# Mutations in a minibinder directed at CheW

The target was the purine-binding chemotaxis protein CheW from a Bacillota bacterium.

Target sequence: MERLTKNRQVVIFKLGEKEYGIPILSVQEIIRPQSPTKLPNSPGFIRGIISLRGKVIPIIDLAQRFGIMASSATYERRYIVIEVRGNTVGIIVDSVSEVLAVVDDNIKPPVENLGFFDTRYISGILTRDEGLVILIDIEKIFLEDELLALQEAGTETQEP

Starting binder sequence: PETLEEKLYRKAYEKMKENGRISPKELFSEVLDDLEDDIEEEEVERVIILLGKFWLKIYQIMLDQ

The two are predicted to dock like this:
């Protein structure tokens, strides 16, 4: 475990025309899309839930969360299953590109004047020959009450 | 003779075949445990970088099957 805390790898994926990265250590698995069961009165970026081997997992439309248009390349779509603050969620991505090792010197701070793109979700900008990769802060893509709603959708019952 | 890279790919493939749902974190820990005396501390970062790339590559192969 100590050896893994220095891991700076990201999984790179596409939403529309842009590349994004999330920490590889937050990834549990990648699955082919399954049709989510819609939840009544949920935020639009929550597409619904799926059952993954008996575990209920909410499915999140990151493109909608970020206010961007998804690519038409639906055949390459995947769900990346991640852990966020002890919660397991699936994020919809247009494709998964690669795993890339990053060093802090190659990461620039987020651009503050994007206007339509909320920079609170961005932990940094990685520059490389193929273009920019927007590094996502997975701890910030959900508001606290959104995480509570996801927990209730995932756990279901009980506890008076 | 088998290079480090070839050995890591083989070990990653074996672990992922046994547990098709192995996470990157689990894969790194299991392969590093298998190697514990066979690699120097200076090599650990390189091993993890290779394993991350292999995890995705092998995972995509298994998804296509």
């Amino acid at each position: 475990m100590e050896r893994l805390t220095k891991n700076r790898q990201v999984v790179i994926f596409k939403l529309g025309e842009k590349e994004y990265g999330i920490p590889i250590l937050s990834v549990q698995e990648i699955i082919r899309p399954q049709s989510p069961t819609k939840l009544p009165n949920s935020p639009g970026f929550i597409r619904g839930i799926i059952s993954l081997r008996g575990k209920v997992i909410p499915i999140i439309d990151l493109a909608q969360r970020f206010g961007i248009m998804a690519s038409s390349a639906t055949y390459e779509r995947r769900y990346i299953v991640i852990e966020v603050r002890g919660n397991t969620v699936g994020i919809i991505v247009d494709s998964v590109s690669e795993v890339l090792a990053v060093v802090d010197d190659n990461i620039k701070p987020p651009v503050e004047n994007l206007g339509f793109f909320d920079t609170r979700y961005i932990s940094g900008i990685l520059t490389r020959d193929e273009g920019l990769v927007i590094l996502i802060d997975i701890e910030k893509i959900f508001l606290e009450d959104e995480l509570l709603a996801l927990q209730e959708a995932g756990t279901e019952t009980q506890e008076p | 003779p088998e290079t480090l890279e070839e050995k890591l790919y083989r070990k990653a493939y074996e672990k992922m075949k046994e547990n098709g749902r192995i996470s990157p974190k689990e894969l790194f820990s299991e392969v590093l445990d298998d190697l514990e005396d066979d690699i120097e501390e200076e090599e650990v970062e390189r091993v993890i970088i290779l394993l991350g790339k292999f995890w995705l590559k092998i995972y995509q192969i298994m998804l296509d099957q």

All structures and outcomes described here were predicted by computation, and none was measured.

## 1. Ile48Tyr, Leu56Ala and Leu63Met

In the binder's third helix, Ile48 lay against target Leu4 and Asn7, Leu56 covered target Val96, Glu98 and Val99, and Leu63 met target Ile30 and Arg32. Under these mutations, predicted affinity fell steeply from that of the starting design, which remained the baseline. Tyr48 and Met63 still packed against the target, but Ala56 reached only Val99, and binder Asp64 lost its salt bridge to Arg32. Uncovering the target strand was one plausible cost.

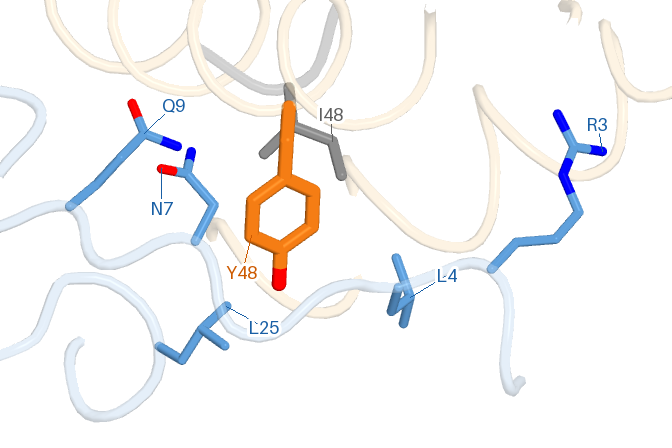
Ile48Tyr near target Leu4, Asn7 and Gln9, with the old side chain gray, the new one orange and target residues blue. Only one of the repeated predictions is pictured each time, with dashes for its possible hydrogen bonds; the text goes by what most predictions agree on, which may be fewer bonds.

## 2. Lys25Val and Leu63Lys

Binder Lys25, in the second helix, rested on target Leu25, while Leu63 packed against target Ile30 and hydrogen-bonded through its backbone to Arg32. The pair appeared to leave predicted affinity lower and was dropped. Val25 kept its contact, whereas Lys63 only grazed its partners. A positive charge probably suited neither the nonpolar Ile30 nor the positive Arg32.

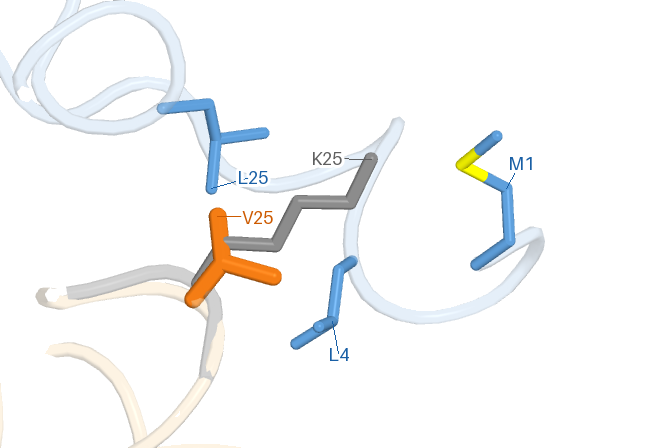
Lys25Val beside target Met1, Leu4 and Leu25.

## 3. Ser29Glu and Ile48Leu

Binder Ser29, in the second helix, scarcely reached target Leu4, which Ile48 contacted along with Asn7. Once both mutations were in place, predicted affinity was higher, and this design became the baseline. Binder Glu29 and Leu48 both packed on Leu4, the Leu48 backbone hydrogen-bonded to target Gln9, and binder Asp33 gained a salt bridge to target Arg3. Better enclosure of Leu4 may have helped, though neither mutation was tested alone.

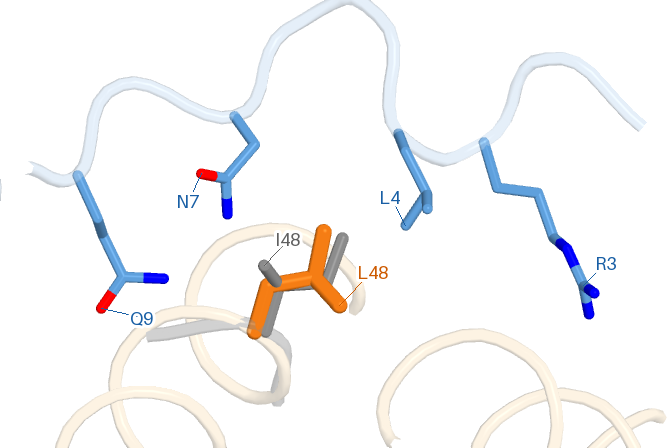
Ile48Leu among target Arg3, Leu4, Asn7 and Gln9.

## 4. Arg21Ser, Leu56Phe and Tyr59Val

The binder's loop residue Arg21 lay against the like-charged target Arg53. Leu56 covered target Val96, Glu98 and Val99, and Tyr59 packed on target Glu29 and Ile30, hydrogen-bonding to the latter's backbone. This variant was predicted to bind more strongly than the baseline and replaced it.

Ser21 removed the close pairing of positive charges. Phe56 extended to Ile30 and Ser97, Val59 kept only Ile30, and binder Trp55 gained target Val11, Ile24 and Val99. Reduced repulsion and fuller nonpolar packing could both have contributed, apparently outweighing the loss of the Tyr59 hydrogen bond and Asp64 salt bridge.

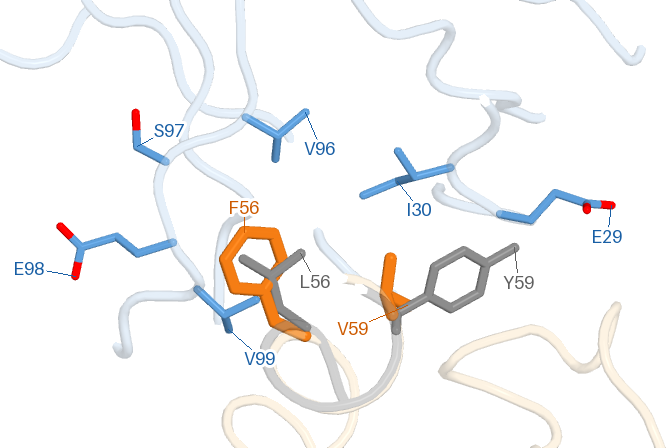
Leu56Phe and Tyr59Val against target Glu29, Ile30 and Val96 through Val99.

## 5. Pro24Ile, Leu32Gln and Leu48Gln

Binder Pro24 and Leu32, in the second helix, packed on target Ile24 and Arg3 respectively, and Leu48 on target Leu4. Under the three mutations, modelled affinity dropped sharply, and the baseline stood. The new isoleucine added target Leu25, and Gln48 hydrogen-bonded to the Arg3 backbone, but Gln32 left Arg3 and binder Phe28 lost target Ile24. Exchanging two leucines for polar residues may have weakened the nonpolar cover around Arg3 and Leu4.

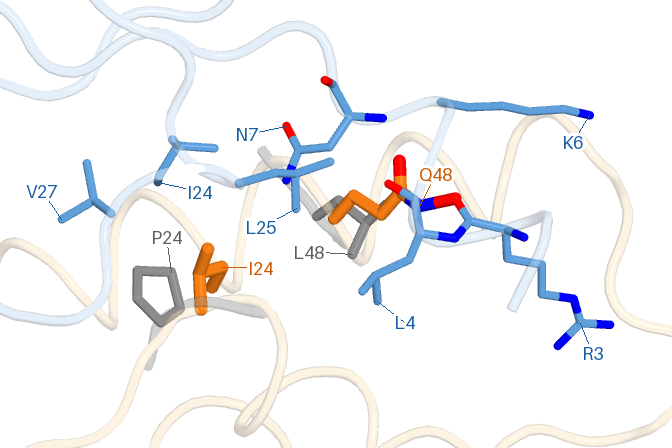
Leu48Gln and Pro24Ile with target Arg3, Leu4, Asn7, Ile24 and Leu25.

## 6. Leu32Tyr and Gln65Tyr

Binder Leu32 rested on target Arg3, whereas the terminal Gln65 had no stable partner. These mutations seemed to leave computed affinity lower and were not kept. Tyr65 found target Arg78, but Tyr32 made no lasting contact, and the Asp33 salt bridge disappeared. Leucine may have fitted along the arginine's hydrocarbon stem better than a bulky ring could.

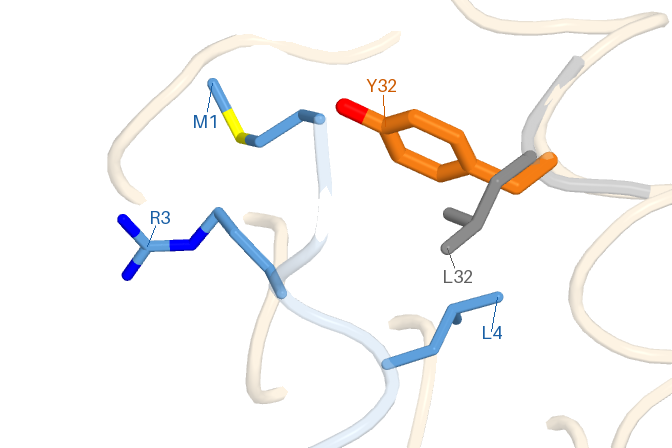
Leu32Tyr near target Met1, Arg3 and Leu4.

## 7. Ser21Glu, Glu29Asp and Gly52Pro

Binder Ser21 brushed target Arg53, binder Glu29 packed on target Met1 and Leu4, and Gly52, in the third helix, lay just within reach of target Gln9, Ile24 and Val99. With the mutations in place, expected affinity was much lower, so the baseline was retained. Glu21 formed a salt bridge to Arg53, but the shorter Asp29 hardly reached its partners. Pro52 pressed on Gln9, which lost its hydrogen bond to binder Leu48. Proline lacks the amide hydrogen a helix needs and may have distorted this one.

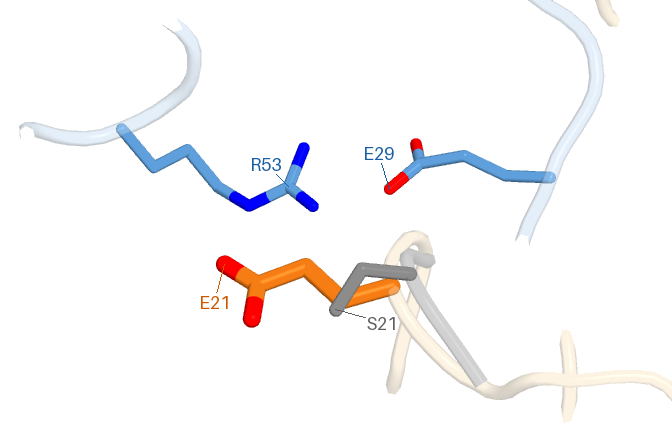
Ser21Glu beside target Glu29 and Arg53.

## 8. Ser23Gln, Gly52Met and Trp55Phe

The binder's loop residue Ser23 touched target Gln28. Gly52 made only glancing contacts, while Trp55 spanned target Val11, Ile24, Val27, Ile30 and Val99. The variant was predicted to bind far less strongly than the baseline and was discarded. No reliable bound arrangement emerged, leaving no contacts to explain the result. Phenylalanine might have underfilled the tryptophan's site, or methionine crowded the glycine's.

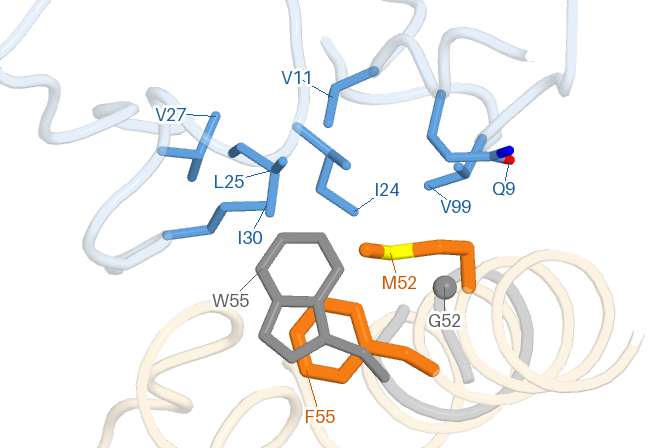
Trp55Phe and Gly52Met with target Gln9, Val11, Ile24, Val27, Ile30 and Val99.

## 9. Leu50Phe and Phe56Leu

Binder Leu50, in the third helix, had no persistent target contact, and Phe56 covered target Ile30 and Val96 through Val99. Under this pair, predicted affinity hardly moved, and the baseline stayed. Phe50 also found no partner. Leu56 gave up Ile30 and Ser97 but held Val96, Glu98 and Val99, and binder Gln60 and Asp64 gained polar contacts. Leucine seemed large enough here, suggesting that the ring alone had not driven the gain in design 4.

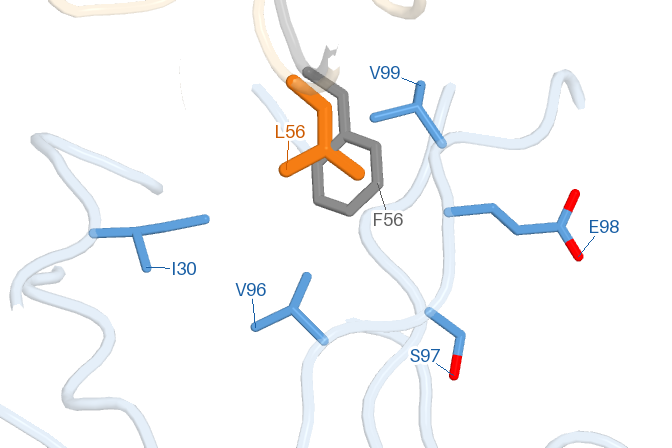
Phe56Leu over target Ile30 and Val96 through Val99.

## 10. Leu32Trp and Phe56Gly

Binder Leu32 lay along target Arg3, and Phe56 across target Ile30 and the Val96 strand. The mutations appeared to leave modelled affinity far lower and were set aside. The binder could not be placed with confidence. Glycine would have removed the side chain covering that strand and loosened the helix, although the bulk of Trp32 could also have been responsible.

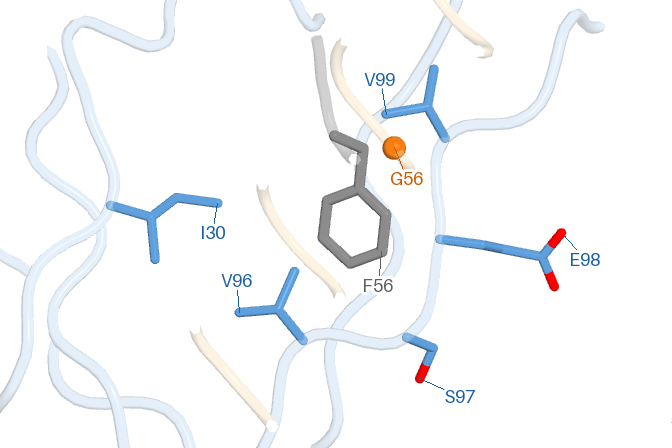
Phe56Gly, with the variant laid onto the earlier design's pose, near target Ile30 and Val96 through Val99.

## 11. Phe28Tyr and Glu41Ala

Binder Phe28, in the second helix, packed against target Leu4, Ile24 and Leu25. Glu41, in the third, no longer had a steady partner. Once both were mutated, predicted affinity was lower, and neither change was carried forward. Ala41 touched nothing consistently, while Tyr28 hydrogen-bonded to target Gln9 and lost Ile24. Accommodating the hydroxyl may have drawn the ring out of its nonpolar seat.

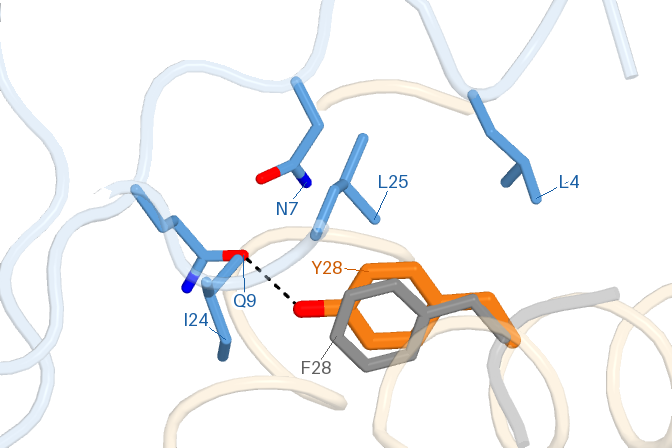
Phe28Tyr among target Leu4, Gln9, Ile24 and Leu25.

## 12. Leu32Gln, Leu48Gln and Leu63Ser

These binder leucines packed, in order, on target Arg3, on Leu4, and on Ile30 and Ile31. The variant was expected to bind less strongly than the baseline, which was kept. Gln48 hydrogen-bonded to Asn7 and the Arg3 backbone but left Leu4, Gln32 made only faint contacts, and Ser63 retained just its backbone bond to target Arg32. The added hydrogen bonds apparently did not repay the lost packing.

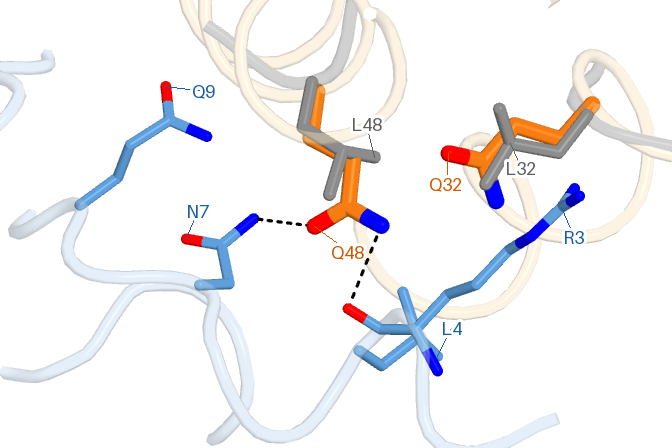
Leu48Gln and Leu32Gln around target Arg3, Leu4, Asn7 and Gln9.

## 13. Leu48Tyr, Ile49Tyr and Trp55Leu

Binder Leu48 met target Leu4 and Gln9, Ile49 met target Ala101, and Trp55 filled the nonpolar patch around target Val27. Under these mutations, computed affinity fell greatly, and the baseline was unchanged. Without a dependable model of the complex, the cause was uncertain. Two tyrosines might have crowded the interface while the smaller Leu55 left a gap.

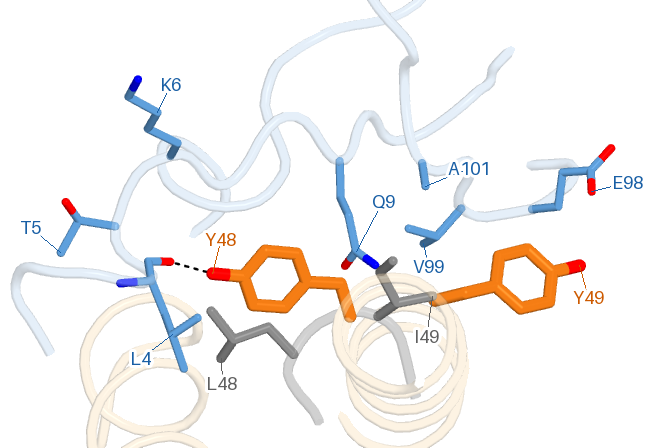
Leu48Tyr and Ile49Tyr near target Leu4, Gln9, Val99 and Ala101.

## 14. Asp33Phe, Gly52Leu and Leu63Met

Binder Asp33 formed a salt bridge with target Arg3, Gly52 skimmed target Gln9, Ile24 and Val99, and Leu63 packed on target Ile30 and Ile31. The combination seemed to leave predicted affinity lower and was not adopted. Phe33 lost the bridge, while Met63 added packing on target Arg32 and Arg78. Leu52 contacted target Gln9, Ile24 and Leu25, and binder Phe28 lost the latter two, suggesting that a side chain at 52 competed for the ring's space.

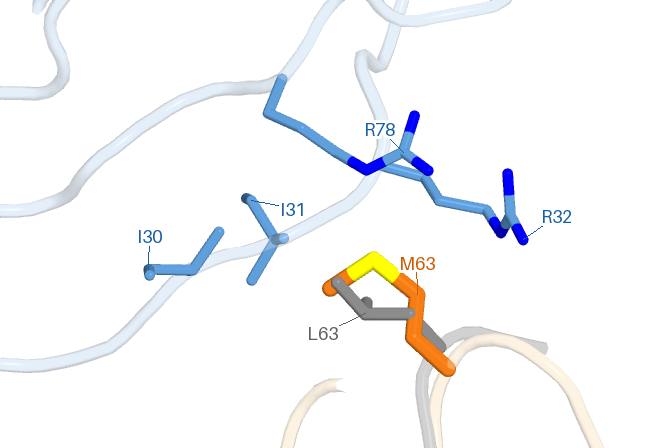
Leu63Met beside target Ile30, Ile31, Arg32 and Arg78.

## 15. Pro24Leu and Gln65Lys

Binder Pro24 sat against target Ile24, and Gln65 had no regular contact. With both replaced, modelled affinity was far lower, and the baseline held. Leu24 still met target Ile24, Lys65 grazed target Arg32, and the Asp33 salt bridge was lost. These modest changes did not explain so large a fall, although proline's rigidity may have helped shape the start of the second helix.

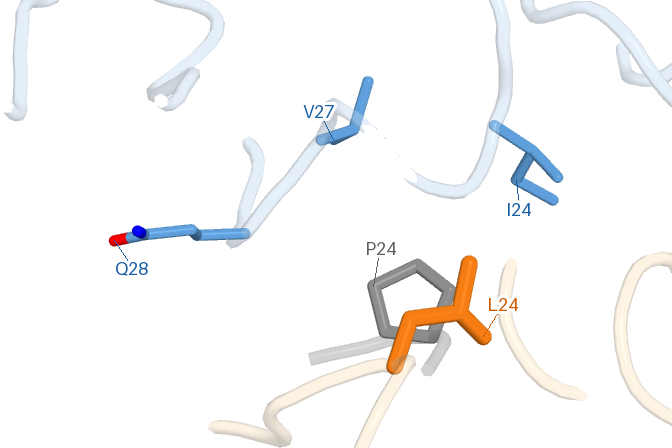
Pro24Leu near target Ile24, Val27 and Gln28.

## 16. Asp33Glu and Phe56Leu

Binder Asp33 paired with target Arg3, and Phe56 lay over target Ile30 and the Val96 strand. The variant was predicted to bind about as strongly as the baseline and did not replace it. Leu56 again held Val96, Glu98 and Val99. Glu33 formed no steady contact, which suggested that the salt bridge was dispensable.

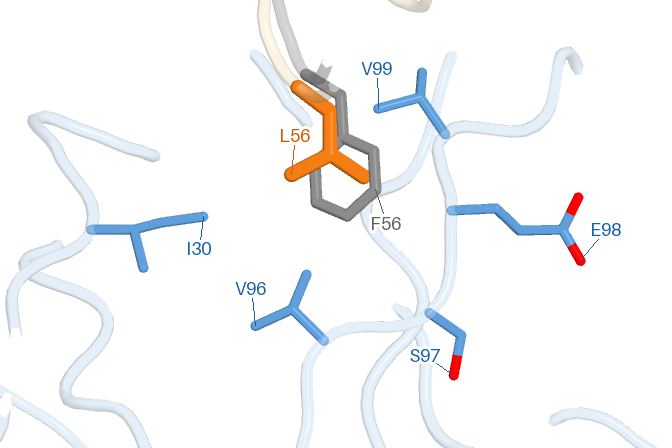
Phe56Leu against target Ile30, Val96, Glu98 and Val99.

## 17. Ser21Met, Lys53Thr and Phe56Glu

Binder Ser21 lightly touched target Gln28, Glu29 and Arg53, Lys53 brushed target Gln9 and Val99, and Phe56 covered the Val96 strand. Under these mutations, predicted affinity dropped steeply, and they were not kept. No trustworthy bound structure resulted. Glu56 was a plausible cause, since it would have put a negative charge against valines and near target Glu98.

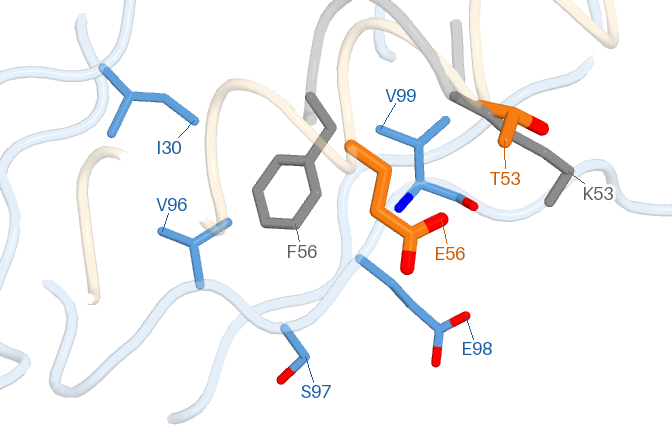
Phe56Glu and Lys53Thr, with the variant laid onto the earlier design's pose, near target Ile30 and Val96 through Val99.

## The best design and what the predictions favored

Design 4 was the best overall, carrying Arg21Ser, Ser29Glu, Ile48Leu, Leu56Phe and Tyr59Val. It was predicted to bind more strongly than the starting design, with a confidently modelled interface.

Final binder sequence: PETLEEKLYRKAYEKMKENGSISPKELFEEVLDDLEDDIEEEEVERVLILLGKFWFKIVQIMLDQ

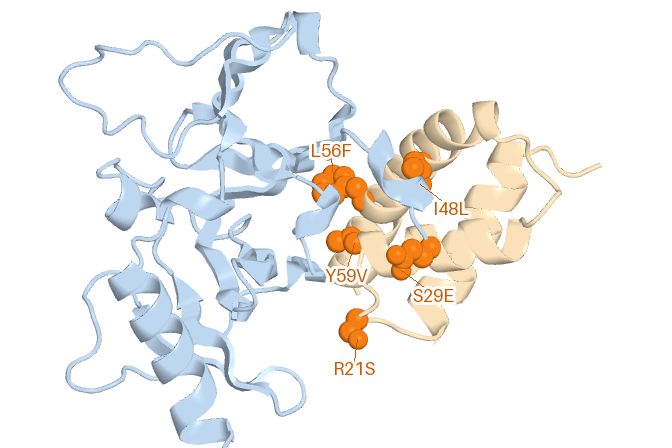
The final complex, with the target pale blue, the binder pale orange and side chains that differ from the start as orange spheres.

Because mutations came in groups, preferences at single positions remained inferences. The predictions favored a largely nonpolar face on the binder's second and third helices. At its center, Trp55 filled the patch around target Val11, Val27 and Ile30, and phenylalanine or leucine at 56 covered target Val96 through Val99. Val59 and Leu63 continued the cover over target Ile30. Binder Pro24 and Phe28 held target Ile24, while Phe28, Glu29 and Leu48 enclosed target Leu4 and Leu32 lay along target Arg3. The favored design also had glycine at 52 and a small, neutral serine at 21, near target Arg53.

The predictions disfavored designs with a smaller residue at 55, a tiny or charged one at 56, any tested replacement for Pro24 or Gly52, polar or aromatic residues at 32 and 48, or lysine or serine at 63. New hydrogen bonds and salt bridges did not rescue designs that gave up nonpolar packing.